# Mutating an antibody Fv against acylphosphatase

The target is an acylphosphatase from Pancrustacea, a small enzyme that hydrolyses acyl phosphates. The site spans its N-terminal loop, the faces of two helices, nearby strand residues and a basic loop near the C-terminus.

Target sequence: MAADDPLRNEPLVSVEFEVFGKVQGVYFPKYVRDICQQLGICGWVKNTKSGTILGKMQGPRALVDQMAQWLTNVGSPGSQIDRCEFTNWEGISRLQYKGYVIRF

Starting Fv: VH: EVQLVQSGAEVKKPGASVKVSCKASGYDITDYEIHWVRQAPGQGLEWIGYIAPLIGLTTYRRKFQGRVTMTADTSTSTVYMELSSLRSEDTAVYYCARRYGDLLALAYWGQGTLVTVSS VL: DVQVTQSPSSLSASVGDRVTITCRSSQSLEDISLDNDLSWYLHKPGKAPQLLIYEVSNRASGVPDRFSGSGSGTDFTLTISSLQPEDFATYYCQQNYFTVYTFGQGTKVEIK

Computed backbone of the complex, before any changes:
């Protein structure tokens, strides 16, 4: 019988992301925080001085992949995403953050 | 104030489907996921799954995978749970529930919807 | 899969008694930093469940201080220091694995 819990066999992963485009001034960090909270992904997000959105997320691979799709293809209303770069992918054994927060 | 108001009781025959609604008020439903929990007579609480209306993501406990579908209509602030291929053991009170703020604990509950499956 | 087992399944008690209910999870989540996602609920027939305790030991708004929670690892306890007439109900613990919710089977607290 397959495991009953939907996330049980997913490895835990950590990844950093940077979103490029017309992505500031459109509540992007709020949407990232709200989605990550609903998915159960921990980490942080912020606006950068160079005009991008930068952050980190940790959680079950399936949920992180869902968030990565949103960061790449959807974004907050009114945003225009040119690209999203993902770096420092790694499997982890422990979460490094509690909840998902907006940094300033 | 946050309120979750569910549709009324249903009586269904085995093999049919039921669709229970949960209308949210007092907040923007895209801000929080909605969980569904049921209790069959003489049994404990059982988590079914959730829907995150903002992105339409659903996650279901595997015993319900293939039989449950959750949807959201943001224009009416309503979430739905549909359970198909009903059996007598699906007779239960079904609840929608929402967490409080940043906590995972389920603080807001609908009033419950009794679904009775009988021939 | 995470399994959550309550003990006892039922108990009989009198008003004023100290009641202790235990909850045991098949997996400690502290190793992956998901500690403290353990909640307790009160449930009466015909009513929606009511949140009592979140994150192991924090009382929800409006919950009397006779209710307390404690524990760590795989073992958790709900204590009612002095049982009141309105406390006769079924109690559930619940643990999260990320967004997956697992309830214990319940503990029915009956008068007498």

Binder residues carry H: or L: for the heavy or light chain and are numbered sequentially along each; residues without a prefix are the target's. All structures and outcomes here are computed predictions, and none has been checked by experiment. Each trial starts from the working design, the best so far.

## Trial 1: L:p.Thr99Asn

With L:p.Thr99Asn in CDR-L3, the Fv is predicted to bind more tightly. Threonine rests against Leu39 alone, whereas asparagine also reaches Leu63, and neighbouring L:Phe98 picks up Leu7. Fuller coverage of these leucines may outweigh the loss of two heavy-chain backbone hydrogen bonds to Gln38. The mutation is kept.

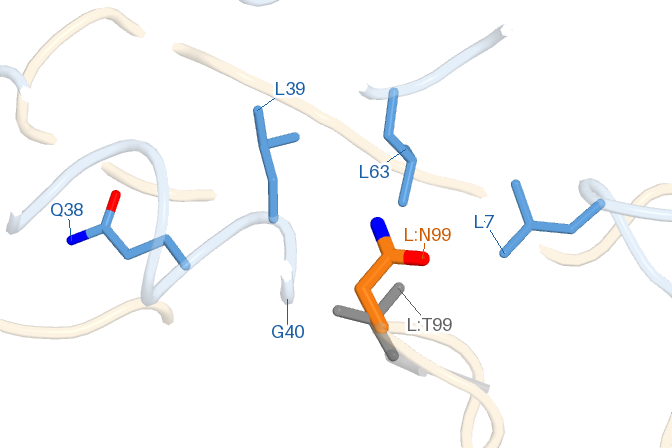
L:p.Thr99Asn, with the old side chain gray, the new one orange and target residues including Leu39 and Leu63 blue. Each close-up shows one of several predicted models, with close polar atoms joined by dashes; only those that persist from model to model count as bonds in the text.

## Trial 2: H:p.Arg99Asn, L:p.Ser33Asp

Pairing H:p.Arg99Asn with L:p.Ser33Asp is expected to reduce affinity sharply, and neither is kept. H:Arg99 in CDR-H3 only grazes Gln38, while L:Ser33 in CDR-L1 hydrogen-bonds to Arg94 and touches Leu95. Aspartate might seem a natural partner for Arg94, but the variant cannot be placed reliably, so the cause stays open.

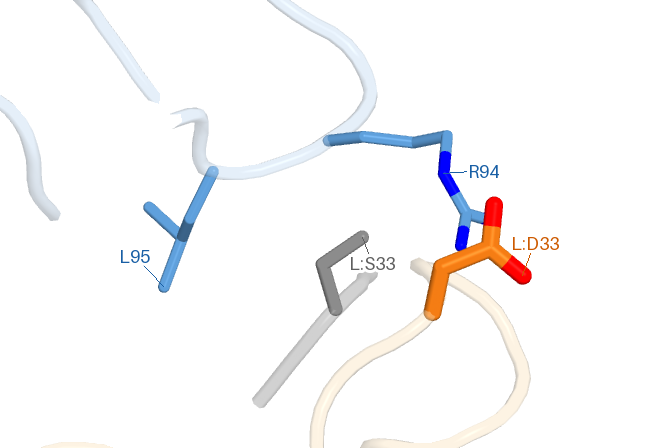
L:p.Ser33Asp beside Arg94 and Leu95, with the variant overlaid on the earlier pose.

## Trial 3: H:p.Ala52Leu, L:p.Asp31Asn, L:p.Tyr97Phe

After H:p.Ala52Leu, L:p.Asp31Asn and L:p.Tyr97Phe, the modelled interaction gets much weaker. In the working design, which stands, H:Ala52 in CDR-H2 brushes Gln38, the L:Asp31 backbone bonds to Arg94, and L:Tyr97 lies against Leu7. Leucine could crowd Gln38, but no dependable structure emerges to show which mutation is responsible.

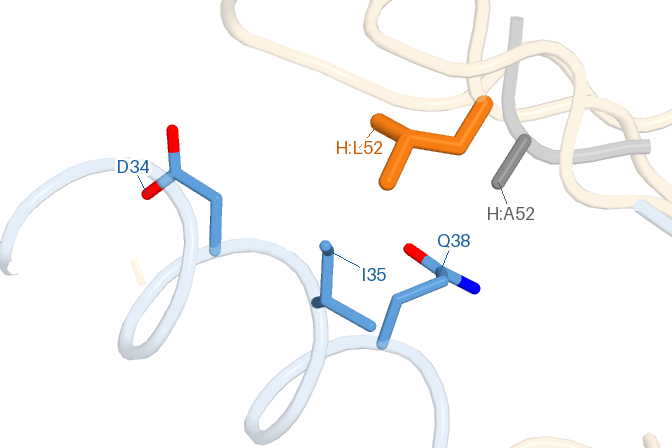
H:p.Ala52Leu near Asp34, Ile35 and Gln38.

## Trial 4: H:p.Ala52Asp, H:p.Leu54Trp, L:p.Phe98Leu

The variant carrying H:p.Ala52Asp, H:p.Leu54Trp and L:p.Phe98Leu is predicted to bind far more weakly and is dropped. Beforehand, H:Ala52 sits by Gln38, H:Leu54 meets Tyr31, and L:Phe98 nestles among Leu7, Leu12, Gly59, Pro60 and Leu95. The new arrangement is uncertain. Leucine may underfill that hydrophobic patch, or CDR-H2 may not accommodate the added charge and bulk.

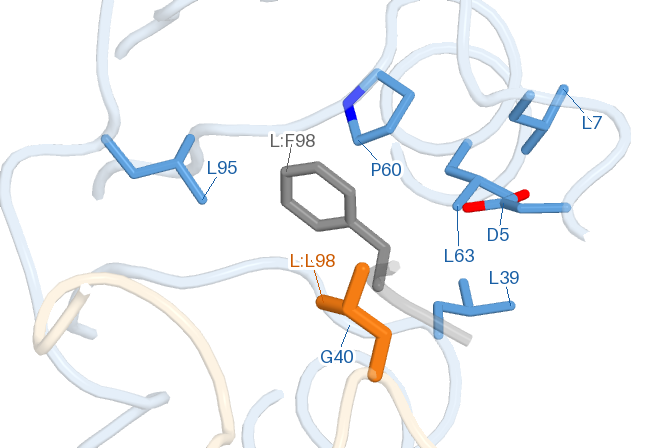
L:p.Phe98Leu among target residues including Leu7, Pro60 and Leu95.

## Trial 5: H:p.Glu33His, H:p.Arg99Leu

Together, H:p.Glu33His and H:p.Arg99Leu greatly weaken the modelled interaction, so both are set aside. The original residues, in CDR-H1 and CDR-H3, hardly reach Gln38, and the variant has no trustworthy placement. Such marginal contacts do not explain so large a loss.

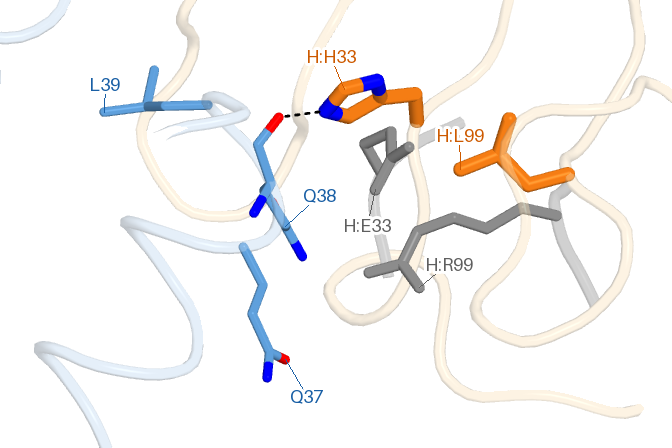
H:p.Glu33His and H:p.Arg99Leu near Gln37, Gln38 and Leu39.

## Trial 6: H:p.Glu33Pro, L:p.Val100Ala

Introducing H:p.Glu33Pro and L:p.Val100Ala leaves predicted affinity about the same. Proline settles against Gln38, and alanine retains valine's contacts with Pro6 and Leu7. The H:Thr30 and H:Asp31 backbones regain their bonds to Gln38, but H:Tyr50 loses its bond to that residue's backbone and H:Leu54 leaves Tyr31. These shifts may cancel out. The working design is unchanged.

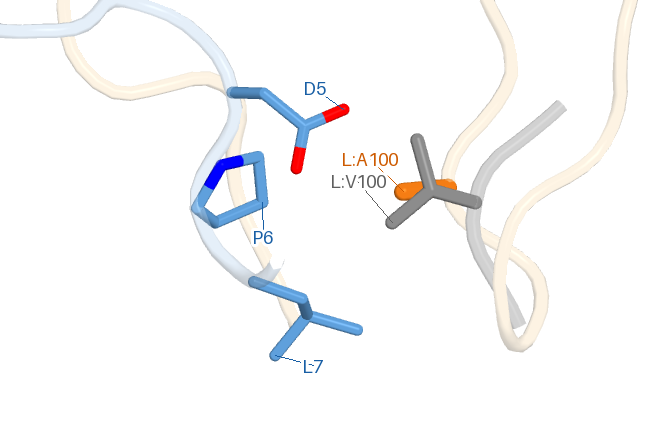
L:p.Val100Ala beside Asp5, Pro6 and Leu7.

## Trial 7: H:p.Ala52Val, L:p.Asn99Thr

Combining H:p.Ala52Val with the reversion L:p.Asn99Thr is expected to reduce affinity greatly. Valine presses on Gln38 where alanine only brushes it, while threonine gives up Leu63 and L:Phe98 loses Leu7. The drop exceeds the gain in trial 1, suggesting that the branched side chain at H:52 carries a cost of its own. Neither mutation is retained.

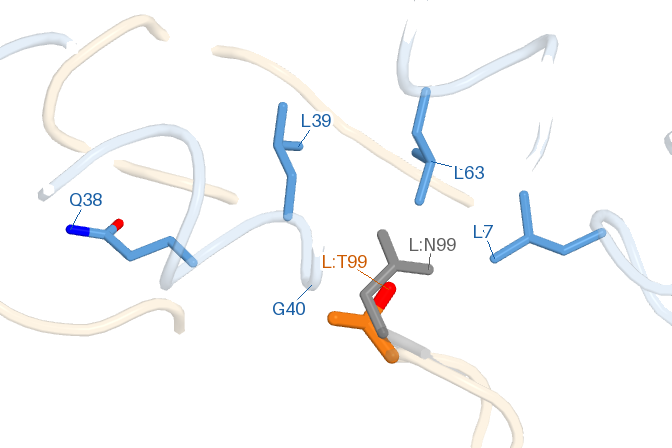
L:p.Asn99Thr with target residues including Leu7, Leu39 and Leu63.

## Trial 8: H:p.Tyr50Thr, H:p.Leu54Ile, L:p.Ser33Gly

With H:p.Tyr50Thr, H:p.Leu54Ile and L:p.Ser33Gly, the modelled interaction gets stronger. Isoleucine keeps Tyr31 and adds Ile35, a hydrophobic match on the same helix. Threonine forfeits tyrosine's bond to the Gln38 backbone, yet H:Thr30 and H:Asp31 recover their backbone bonds to Gln38, and H:Glu33 closes against it. Glycine loses serine's bond to Arg94 and only skims that loop.

Removing the tyrosine ring may let CDR-H1 settle closer, though no single mutation can be credited. All three join the working design.

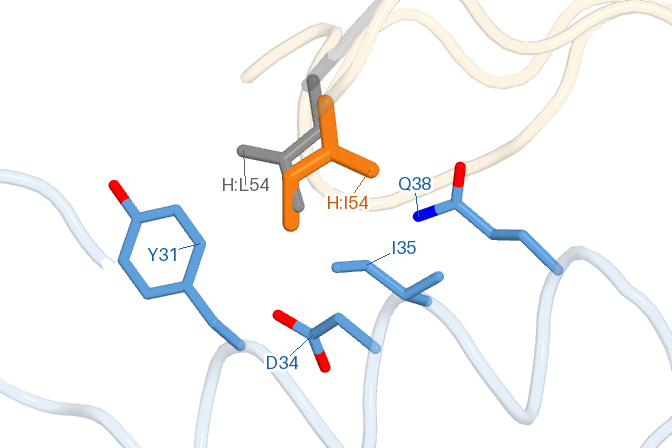
H:p.Leu54Ile beside Tyr31, Asp34, Ile35 and Gln38.

## Trial 9: H:p.Thr30Tyr, H:p.Asp31Gln, L:p.Asp35Gln

An Fv with H:p.Thr30Tyr, H:p.Asp31Gln and L:p.Asp35Gln is predicted to bind much more weakly, and in a different pose. Both CDR-H1 backbone bonds to Gln38 disappear, and L:35 trades its salt bridge with Lys98 for a faint contact with the target's Arg61. Removing the negative charge near Asp34 apparently cannot offset these losses. The set is discarded.

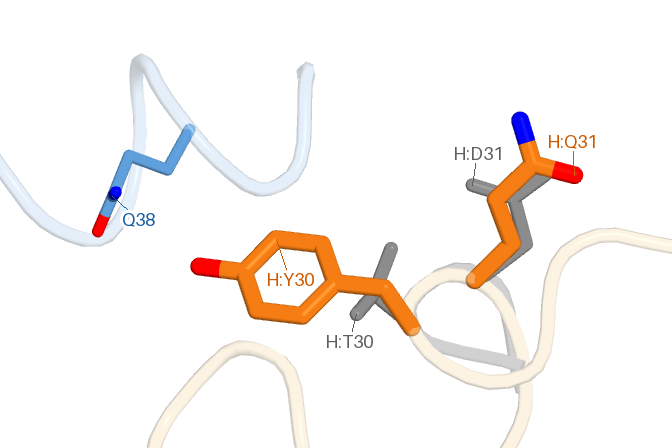
H:p.Asp31Gln and H:p.Thr30Tyr near Gln38, with the old binder overlaid on the new pose.

## Trial 10: H:p.Thr30Leu, L:p.Tyr97Asn, L:p.Asn99Trp

The combination of H:p.Thr30Leu, L:p.Tyr97Asn and L:p.Asn99Trp is expected to reduce affinity and is not adopted. H:Leu30 preserves the backbone bond to Gln38. Tryptophan covers Leu39 and Leu63, where L:Asn99 at this stage contacts only Leu39. However, L:Asn97 lacks tyrosine's contact with Leu7, and L:Phe98 shifts from Leu7 to Gly40. Uncovering Leu7 plausibly costs more than tryptophan adds.

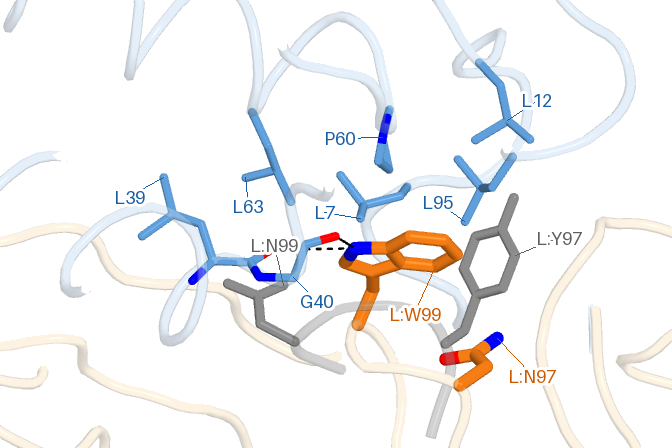
L:p.Asn99Trp and L:p.Tyr97Asn with target residues including Leu7, Leu39 and Leu63.

## Trial 11: H:p.Thr50Tyr, L:p.Val56Ile, L:p.Val100Ala

Under H:p.Thr50Tyr, L:p.Val56Ile and L:p.Val100Ala, the modelled interaction gets weaker. The restored tyrosine grazes Gln38 and Leu39 without recovering its hydrogen bond, and H:Glu33 comes off Gln38. L:56 in CDR-L2 has no lasting target contact either way. Alanine now loses Pro6 and Leu7, unlike in trial 6, so its effect may depend on its surroundings. None is carried forward.

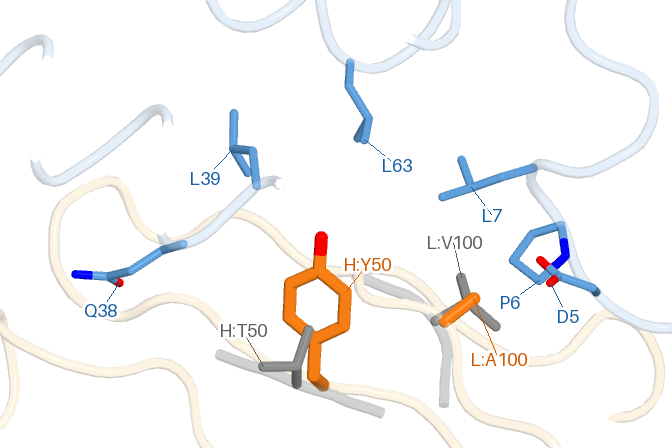
L:p.Val100Ala and H:p.Thr50Tyr with target residues including Pro6, Leu7, Gln38 and Leu39.

## Trial 12: H:p.Tyr32Asp, L:p.Leu34Asp, L:p.Asp35Leu

Applying H:p.Tyr32Asp, L:p.Leu34Asp and L:p.Asp35Leu lowers predicted affinity steeply. H:32 stays at the fringe of Gln38, while the CDR-L1 pair swaps partners: L:34 moves from Leu95 to Lys98, and L:35 from Lys98 to Cys42 and Leu95. The relocated aspartate does not rebuild the salt bridge, and H:Ile55 loses Trp70. The order of hydrophobic and acidic residues may matter here, and the working design keeps the original one.

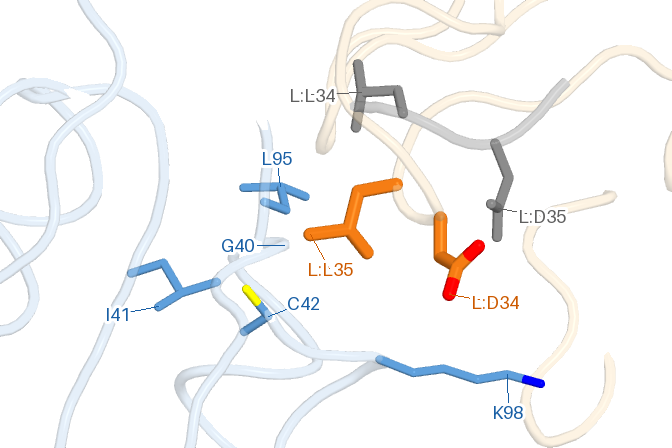
L:p.Asp35Leu and L:p.Leu34Asp near Cys42, Leu95 and Lys98, with the old binder overlaid on the new pose.

## Trial 13: H:p.Glu33Pro, H:p.Leu57Phe

Pairing H:p.Glu33Pro with H:p.Leu57Phe is expected to enhance affinity. Proline lies against Gln38 as glutamate does. Phenylalanine in CDR-H2 keeps Leu39 and Gln66 and extends to Leu63, while framework H:Arg62 gains contact with Pro6 and a bond to the Arg8 backbone. The broader ring plausibly suits the leucine patch, but neither mutation is tested alone. Both are kept.

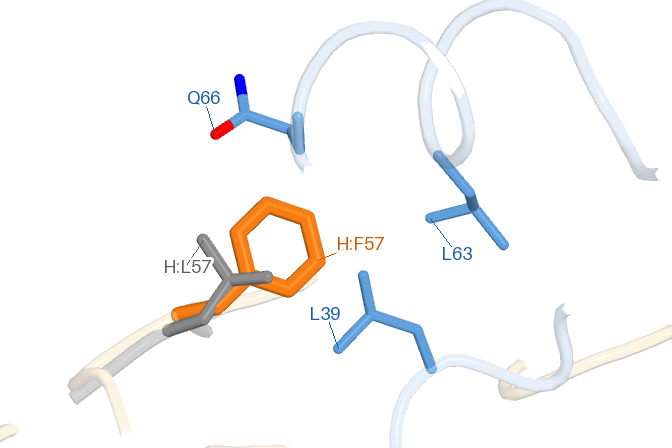
H:p.Leu57Phe beside Leu39, Leu63 and Gln66.

## Trial 14: H:p.Arg99His, L:p.Gly33Glu, L:p.Asp35Gly

With H:p.Arg99His, L:p.Gly33Glu and L:p.Asp35Gly, the Fv is predicted to bind far more weakly. Glutamate forms a salt bridge with Arg94, but Lys98 loses both its bond to the L:Gly33 backbone and its salt bridge to L:Asp35. The L:Asp31 backbone also releases Arg94, and histidine lacks arginine's slight contact with Gln37 and Gln38. One new charge pair seems a poor exchange for this network, and the working design stands.

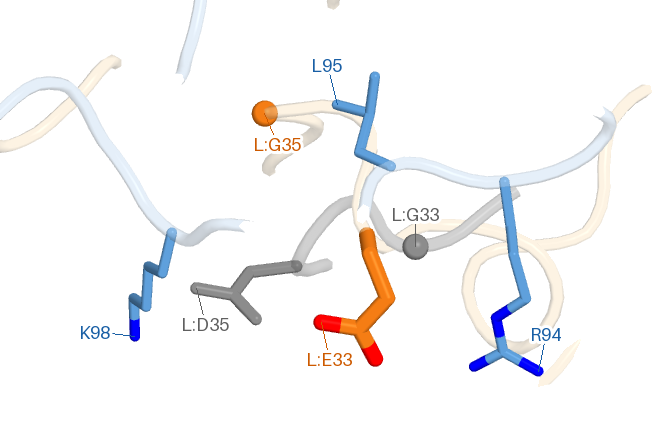
L:p.Gly33Glu and L:p.Asp35Gly near Arg94, Leu95 and Lys98.

## Trial 15: H:p.Pro53Arg

On its own, H:p.Pro53Arg weakens the modelled interaction and is not kept. Both residues only skim Gln38, and H:Arg62 even gains a bond to the Pro6 backbone, so the contacts offer no explanation. Proline may help hold CDR-H2 in shape.

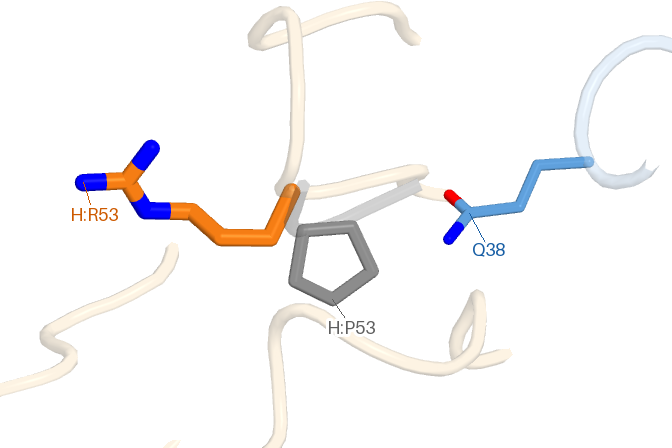
H:p.Pro53Arg near Gln38.

## The resulting design

The best design comes from trial 13 and is predicted to bind far more tightly than the starting Fv, with a confidently modelled interface. It carries H:p.Glu33Pro, H:p.Tyr50Thr, H:p.Leu54Ile, H:p.Leu57Phe, L:p.Ser33Gly and L:p.Thr99Asn.

Final Fv: VH: EVQLVQSGAEVKKPGASVKVSCKASGYDITDYPIHWVRQAPGQGLEWIGTIAPIIGFTTYRRKFQGRVTMTADTSTSTVYMELSSLRSEDTAVYYCARRYGDLLALAYWGQGTLVTVSS VL: DVQVTQSPSSLSASVGDRVTITCRSSQSLEDIGLDNDLSWYLHKPGKAPQLLIYEVSNRASGVPDRFSGSGSGTDFTLTISSLQPEDFATYYCQQNYFNVYTFGQGTKVEIK

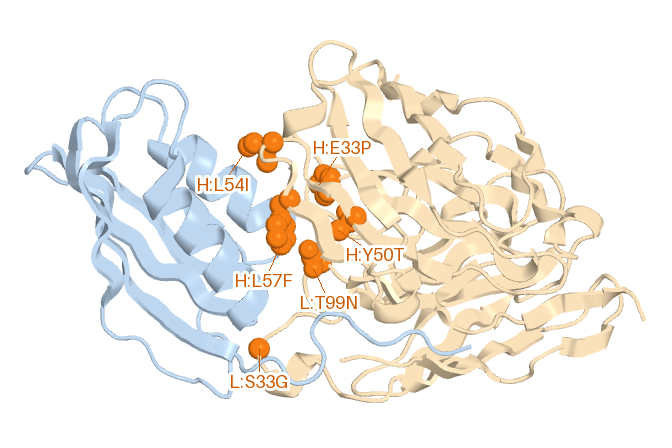
The final complex, with the target pale blue, the binder pale orange and side chains that differ from the start as orange spheres.

## What this target wants from a binder

On the helices, the predictions favor hydrophobic CDR-H2 side chains: H:Ile54 on Tyr31 and Ile35, H:Ile55 on Ile35 and Trp70, and H:Phe57 on Leu39 and Leu63. Gln38 takes backbone hydrogen bonds from H:30 and H:31, with H:Pro33 alongside. In CDR-L3, asparagine over threonine at L:99 is the only gain isolated to one mutation. Aromatic L:Tyr97 and L:Phe98 join L:Val100 around Leu7, while H:Arg62 holds the N-terminal backbone. The basic loop is best served by backbone bonds to Arg94, hydrophobic L:Leu34 at Leu95 and acidic L:Asp35 at Lys98.

The predictions disfavor arginine in place of H:Pro53. Every variant that enlarges H:Ala52, replaces H:Arg99 or removes the charge of L:Asp35 is predicted to bind far more weakly. Those changes always come with others, so their individual costs are uncertain, but the safer course is to leave all three alone.